# Fitting a helical minibinder to the sheet of S-adenosylmethionine decarboxylase

An open β-sheet that mixes nonpolar and polar side chains poses a chemical problem: a binder has to cover the greasy patches without stripping water from charged groups that it cannot then satisfy. The site on this bacterial S-adenosylmethionine decarboxylase proenzyme was such a surface, with valines and aromatic rings lying among histidines, acids and arginines.

Target sequence: MNALGRHALVELWDAKGLDRAELGEEALAECVKAVGATLLDTRFVRFPNGGYSGVCILAESHVTIHTWPEHGYAAVDIFSCGPRMDIAAGLEVLKKYFEPGHVQVVEVRRGIVS

Starting design, a 74-residue minibinder: GASERDRKWLEGFEKFLDMVEEAARIVKSEESKRQLVLNAYRLYLMSKKKLRDEESRRKARELFRRFLERIRAQ

Predicted structure:
Amino acid sequence: MNALGRHALVELWDAKGLDRAELGEEALAECVKAVGATLLDTRFVRFPNGGYSGVCILAESHVTIHTWPEHGYAAVDIFSCGPRMDIAAGLEVLKKYFEPGHVQVVEVRRGIVS
Amino acid sequence: GASERDRKWLEGFEKFLDMVEEAARIVKSEESKRQLVLNAYRLYLMSKKKLRDEESRRKARELFRRFLERIRAQ
């Protein structure tokens, strides 16, 4: 075991739907399904600028989103504690829902102990 | 106004902290729990840029402090 978890940091730029929390909830639910995880619950909150934040709870994992409609930017964190999640499939769902102009993905391994 | 916007931002922040606290009880991985808390901390850091009223900033600090206490008590 090289790490205790995998973390995909997905940056969506020039994206749409960043002020519609219901879209975000549907997008993350479909993303969780596409990566092959089981969604236990979702919670979303809206902020005055129209942006929203959300968390998808998985048994040993989570997905979060924060949106900044004023910048056309969203940060989606897909955290996996197991080896089986299909991150690429989840990314395709996010692209479908948010229609970003471009996407940056950084994958990091977490829980590397010294 | 700015006060009303600060108040609504604080309500959203408190709700998000409650959401993370609930998520932390459910996820079984300590690393996932740690990352959820870091996610909440990033939103707290944003409060410094979003909140204009010093009383609102003080309230955000207190909300986050109590959140950390509740996380640790889990």

The binder laid two helices across the sheet. Helix 1 covered the target's Val45, Phe47, Val55 and Ile57, while helix 2 ran past its Phe79, His62, Thr64 and His66 toward Trp68. All structures and outcomes here were computed, and none was measured in an experiment. Each mutant was made from, and compared with, the baseline, meaning the best design up to that point.

## Along both helices

K15D, in helix 1, left predicted affinity essentially unchanged and was not kept. Lysine had rested against the target's Val45, which the shorter aspartate only grazed. Neither that contact nor the positive charge seemed to matter much.

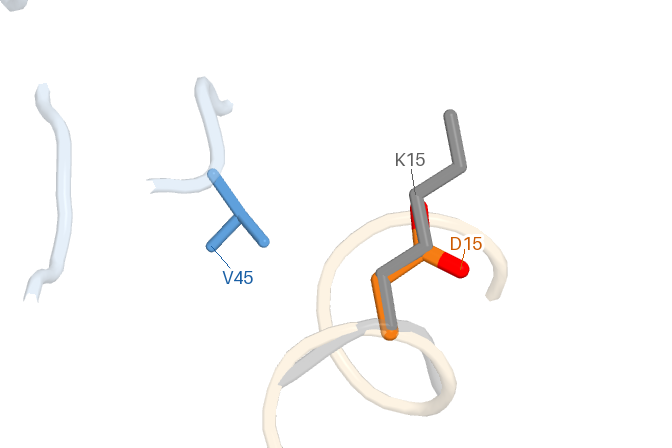
K15D beside target Val45, with the old side chain in gray, the new one in orange and the target in blue. Each close-up shows one of several predicted models, with close polar atoms joined by dashes; the text counts only contacts that most of the models share.

S32Y+L36W+L43T was predicted to bind far worse. In helix 2, Ser32 had hydrogen-bonded to target His62 and touched Phe79, while the leucines met the target's His62 and Phe47. The mutant could not be placed reliably. Two large rings may have crowded the sheet, although the loss of binder Leu43 could also have contributed.

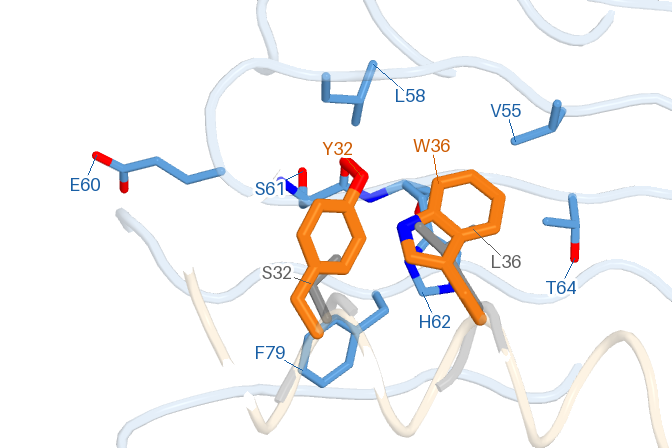
S32Y and L36W near target Val55, His62, Thr64 and Phe79.

Predicted affinity decreased with G12I+F16Y+S32N. Binder Gly12 had skimmed the target strand from Val45 to Phe47, and binder Phe16 had lain against target Val45, Ser53 and His66. All three mutations added bulk close to the sheet, but without a dependable model of the complex, crowding remained a guess.

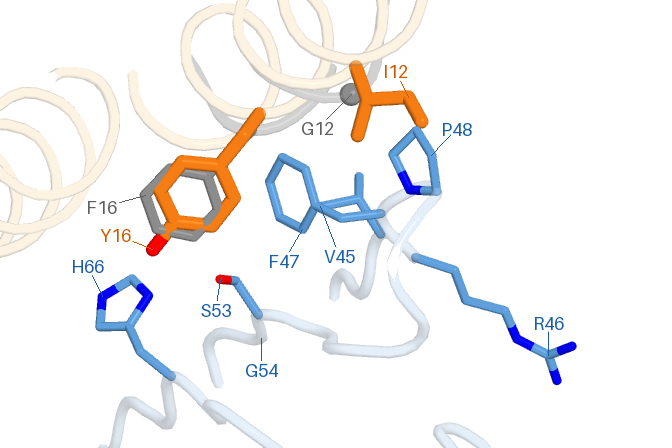
F16Y and G12I with target Val45, Phe47, Ser53 and His66.

K28R+N39Y+M46G was predicted to diminish binding. Lys28, in the binder's loop, had made little contact, but Asn39 had hydrogen-bonded to target Thr64, His66 and Asp77, and binder Met46 had covered target Trp68. The mutant's placement was uncertain. Disrupting that polar network or uncovering the tryptophan could each have been costly.

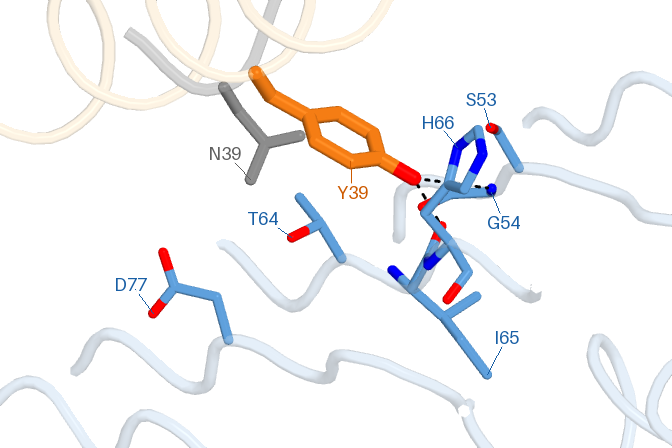
N39Y among target Thr64, His66 and Asp77.

The single mutant L43A was predicted to bind more weakly. Leucine had reached from helix 2 to the ring of target Phe47, and with alanine no trustworthy arrangement emerged. This suggested that the position needed a sizeable nonpolar side chain.

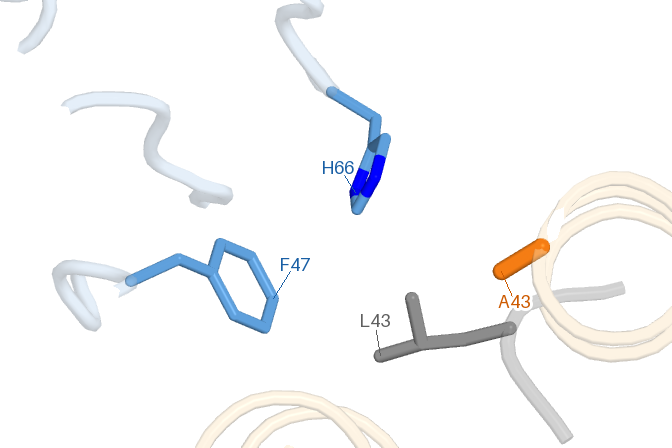
L43A next to target Phe47 and His66.

## Helix 1 and the adjoining loop

E22D was predicted to boost binding and became the baseline. Glutamate had formed a salt bridge with target Arg43 while sitting close to the like charge of target Asp41. Aspartate, one methylene shorter, kept the bridge without that close approach, which probably relieved repulsion.

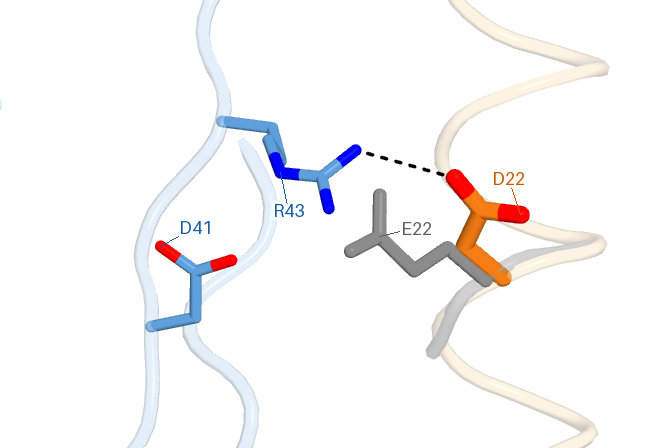
E22D with target Asp41 and Arg43.

With M19I, predicted affinity increased, and the mutation was carried forward. Methionine had stretched along the target's Arg43, Phe44 and Val45, whereas isoleucine met its Arg43 and, on the neighboring strand, Val55. The branched, less flexible side chain may have fitted between the strands with less freedom to lose on binding.

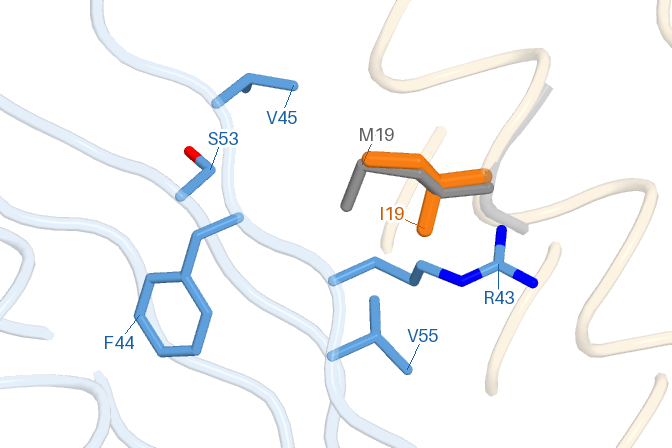
M19I against target Arg43, Phe44, Val45 and Val55.

V27L+S29N+N39S was predicted to bind more tightly, and all three mutations joined the baseline. At the end of helix 1, Val27 had hardly reached the target, but leucine settled against its Ile57, Glu60, Ser61 and His62. In the binder's loop, Asn29 drew away from target Cys81. Binder Ser39 hydrogen-bonded to target His66, giving up the asparagine's bonds to Thr64 and Asp77.

Hydrogen bonds from binder Lys28 and Ser32 to target Ala59 and His62, respectively, also disappeared. Better nonpolar packing may have outweighed these losses, although none of the three mutations was tested alone.

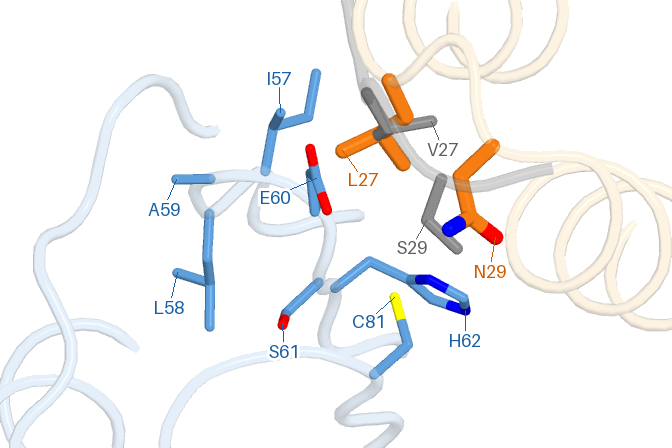
V27L and S29N near target Ile57, Glu60, Ser61, His62 and Cys81.

## The histidines and the Phe79 patch

F13E+L36H+K49Q sharply decreased predicted affinity. Binder Leu36 had touched target Val55 and His62, and histidine retained only His62. Binder position 13 stayed at the fringe of target Phe47, and position 49 lost a faint contact with target His71. Other contacts shifted along both helices. Putting polar groups in place of two nonpolar side chains plausibly unsettled the interface or the binder's own fold.

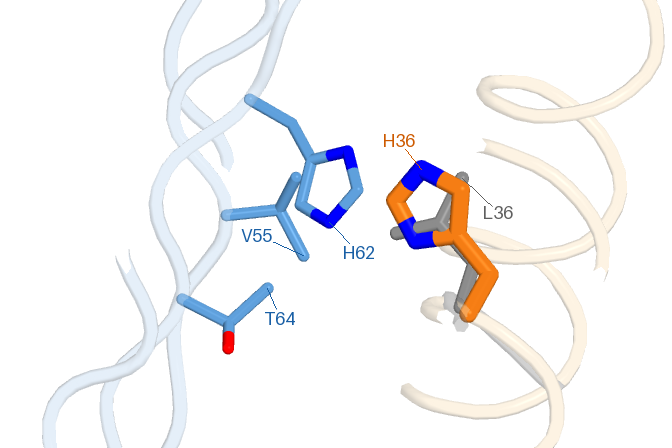
L36H with target Val55, His62 and Thr64.

E31M, near the start of helix 2, was predicted to bind much more weakly. Methionine preserved the contact with target Phe79 but could not replace the salt bridge to target Arg110, and binder Gln35 lost touch with target His7. In this setting, the mutant apparently surrendered a charge pair without enough new packing in return.

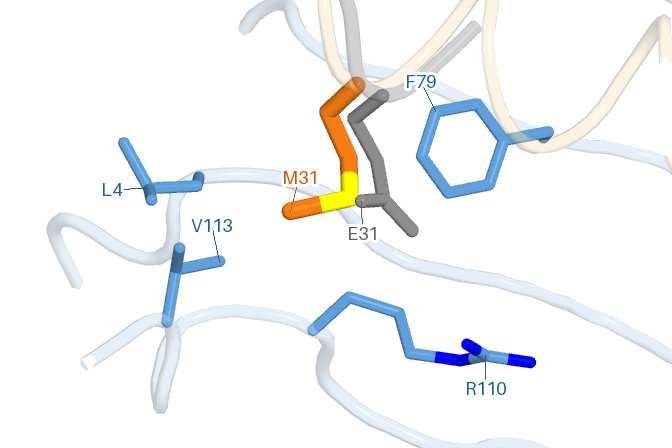
E31M among target Leu4, Phe79 and Arg110.

R5A+F16W+S39H was predicted to diminish binding greatly. Binder Ala5 scarcely reached target Pro48, where arginine had rested. Trp16 met the same target residues as phenylalanine, and binder His39 exchanged hydrogen bonds with target His66 for bonds to Thr64 and Asp77. Meanwhile, binder Ile19 and Leu43 came away from target Val55 and His66, respectively, so the larger rings may have propped the helices off the sheet.

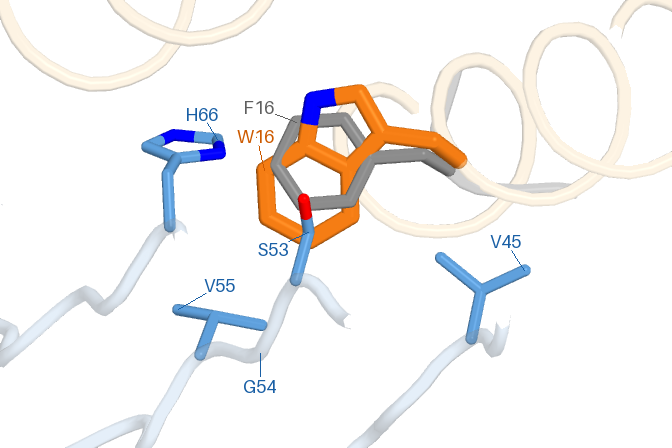
F16W over target Val45, Ser53, Gly54, Val55 and His66.

## The rim and the nonpolar center

K50A made no appreciable difference to predicted binding, and the baseline kept its lysine. Alanine removed a salt bridge between the end of helix 2 and target Glu70. Charge pairs at a rim often contribute little because water competes for both partners, which may have applied here.

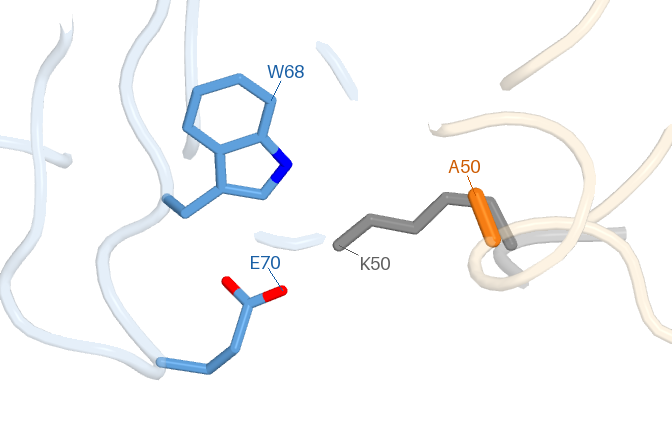
K50A near target Trp68 and Glu70.

Predicted affinity fell steeply with K15R+I19M+A23S. Arg15 leaned more closely on target Val45, and the restored Met19 abandoned target Val55 for its earlier contacts. Binder Ser23 still met target Ile57 but brought a hydroxyl to that nonpolar surface, and binder Arg5 and Trp9 slipped off target Pro48. The result agreed with the earlier preference for isoleucine, though the reversion need not have explained the whole drop.

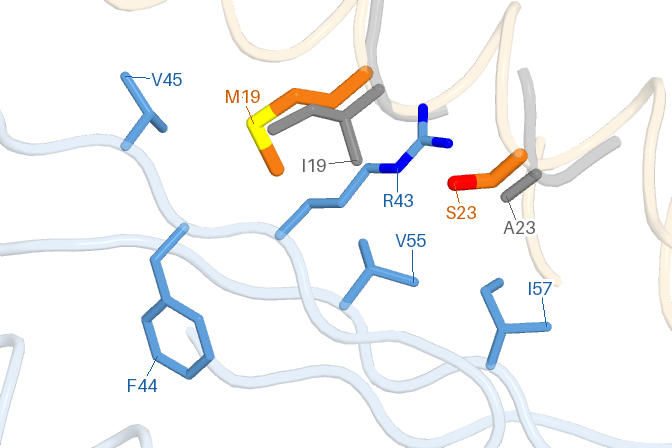
I19M and A23S with target Arg43, Val45, Val55 and Ile57.

L38A was predicted to bind worse. Neither side chain at this helix 2 position made lasting contact with the target, and the only change was a new contact between binder Ser39 and target Thr64. The contacts did not explain the result; leucine may have supported the binder's fold.

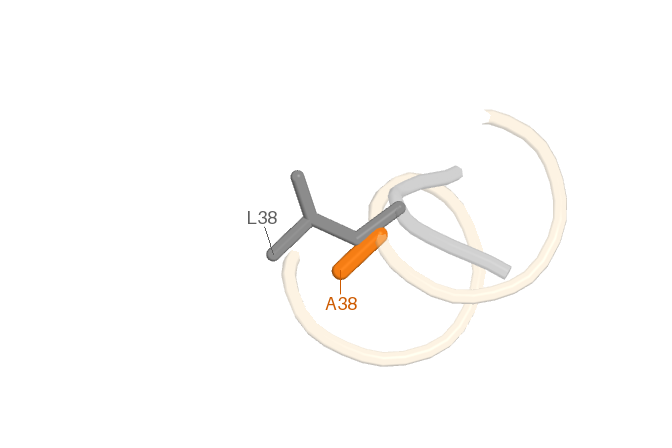
L38A in the binder, with no target residue near enough to be drawn.

## Beside the target's arginines

E31M+Q35A+R52K was predicted to bind better and became the baseline. Met31 gave up the glutamate's salt bridge but now lay against target Leu4 and Arg110 as well as Phe79. Binder Ala35 kept target Phe79 and released His7, while loop position 52 stayed clear of the target. Elsewhere, binder Arg5 and Ser32 gained hydrogen bonds to the target's Pro48 backbone and His62, respectively.

E31M alone had been strongly unfavorable in the same background, so its companions changed the outcome. Trimming Gln35, one helical turn away, may have let the methionine settle, but Q35A was never separated from R52K.

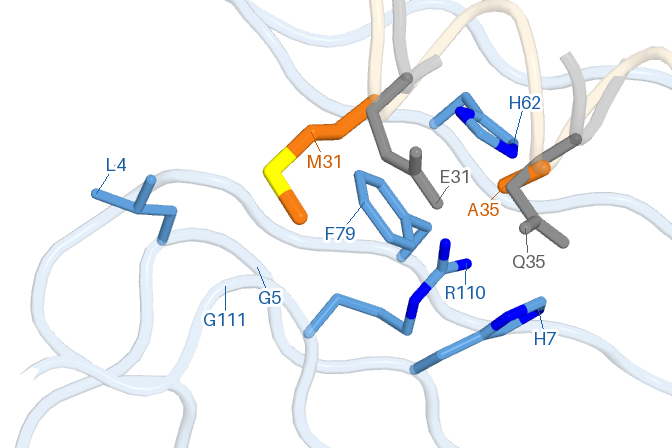
E31M and Q35A beside target Leu4, His7, Phe79 and Arg110.

I19E was predicted to bind far more weakly. Glutamate gained a salt bridge with target Arg43, but both it and binder Phe16 lost contact with target Val55. The new charge pair probably could not repay the lost packing and the cost of drawing a carboxylate out of water.

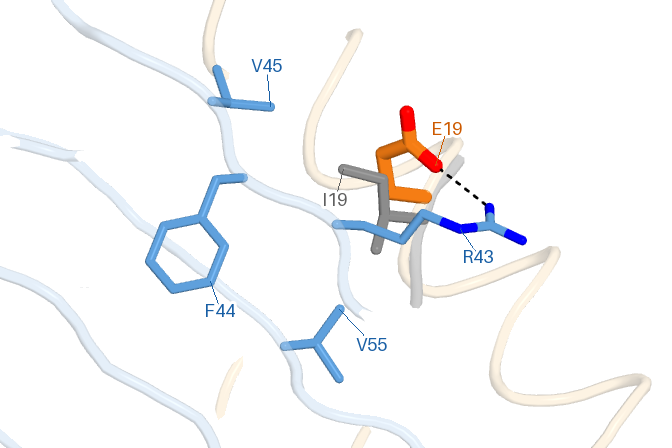
I19E with target Arg43, Phe44, Val45 and Val55.

## What this surface asked of a binder

The best design carried M19I+E22D+V27L+S29N+E31M+Q35A+N39S+R52K. Its interface was modelled with confidence, and it was predicted to bind far better than the starting design.

Final sequence: GASERDRKWLEGFEKFLDIVEDAARILKNEMSKRALVLSAYRLYLMSKKKLKDEESRRKARELFRRFLERIRAQ

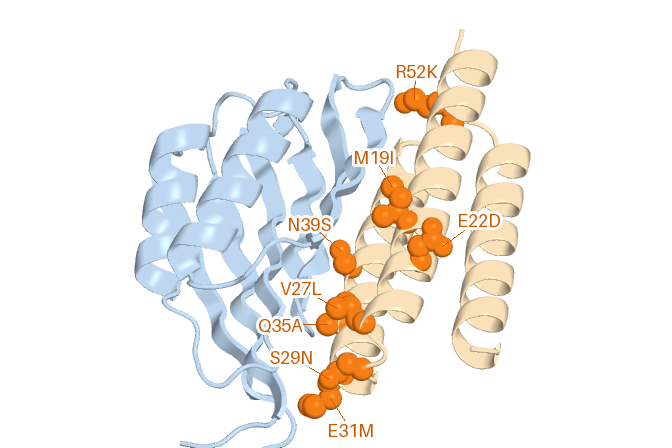
The whole final complex, with the target in pale blue, the binder in pale orange and the side chains that differ from the start as orange spheres.

The predictions favored closely fitted nonpolar side chains across the sheet. The clearest evidence was for binder Ile19 against target Val55 and binder Leu43 against target Phe47. The binder's Phe16, Ala23, Leu27 and Leu36 extended that surface, although they were varied only in combinations. At the target's Phe79 patch, binder Met31 was favored only alongside Ala35 and Lys52; without them, glutamate was much preferred.

Among the polar positions, the predictions favored short side chains: binder Asp22 paired with target Arg43 and, on less direct evidence, binder Ser32 and Ser39 bonded to target His62 and His66. The binder's Lys15 and Lys50 each tolerated replacement, whereas its Leu38 was worth keeping despite lying off the interface.

The changes to avoid, by these predictions, were a negative charge at binder position 19 and truncation of Leu38 or Leu43. Combinations that put bulkier rings at positions 16, 32, 36 or 39, or polar groups at 13, 23 or 36, were also disfavored.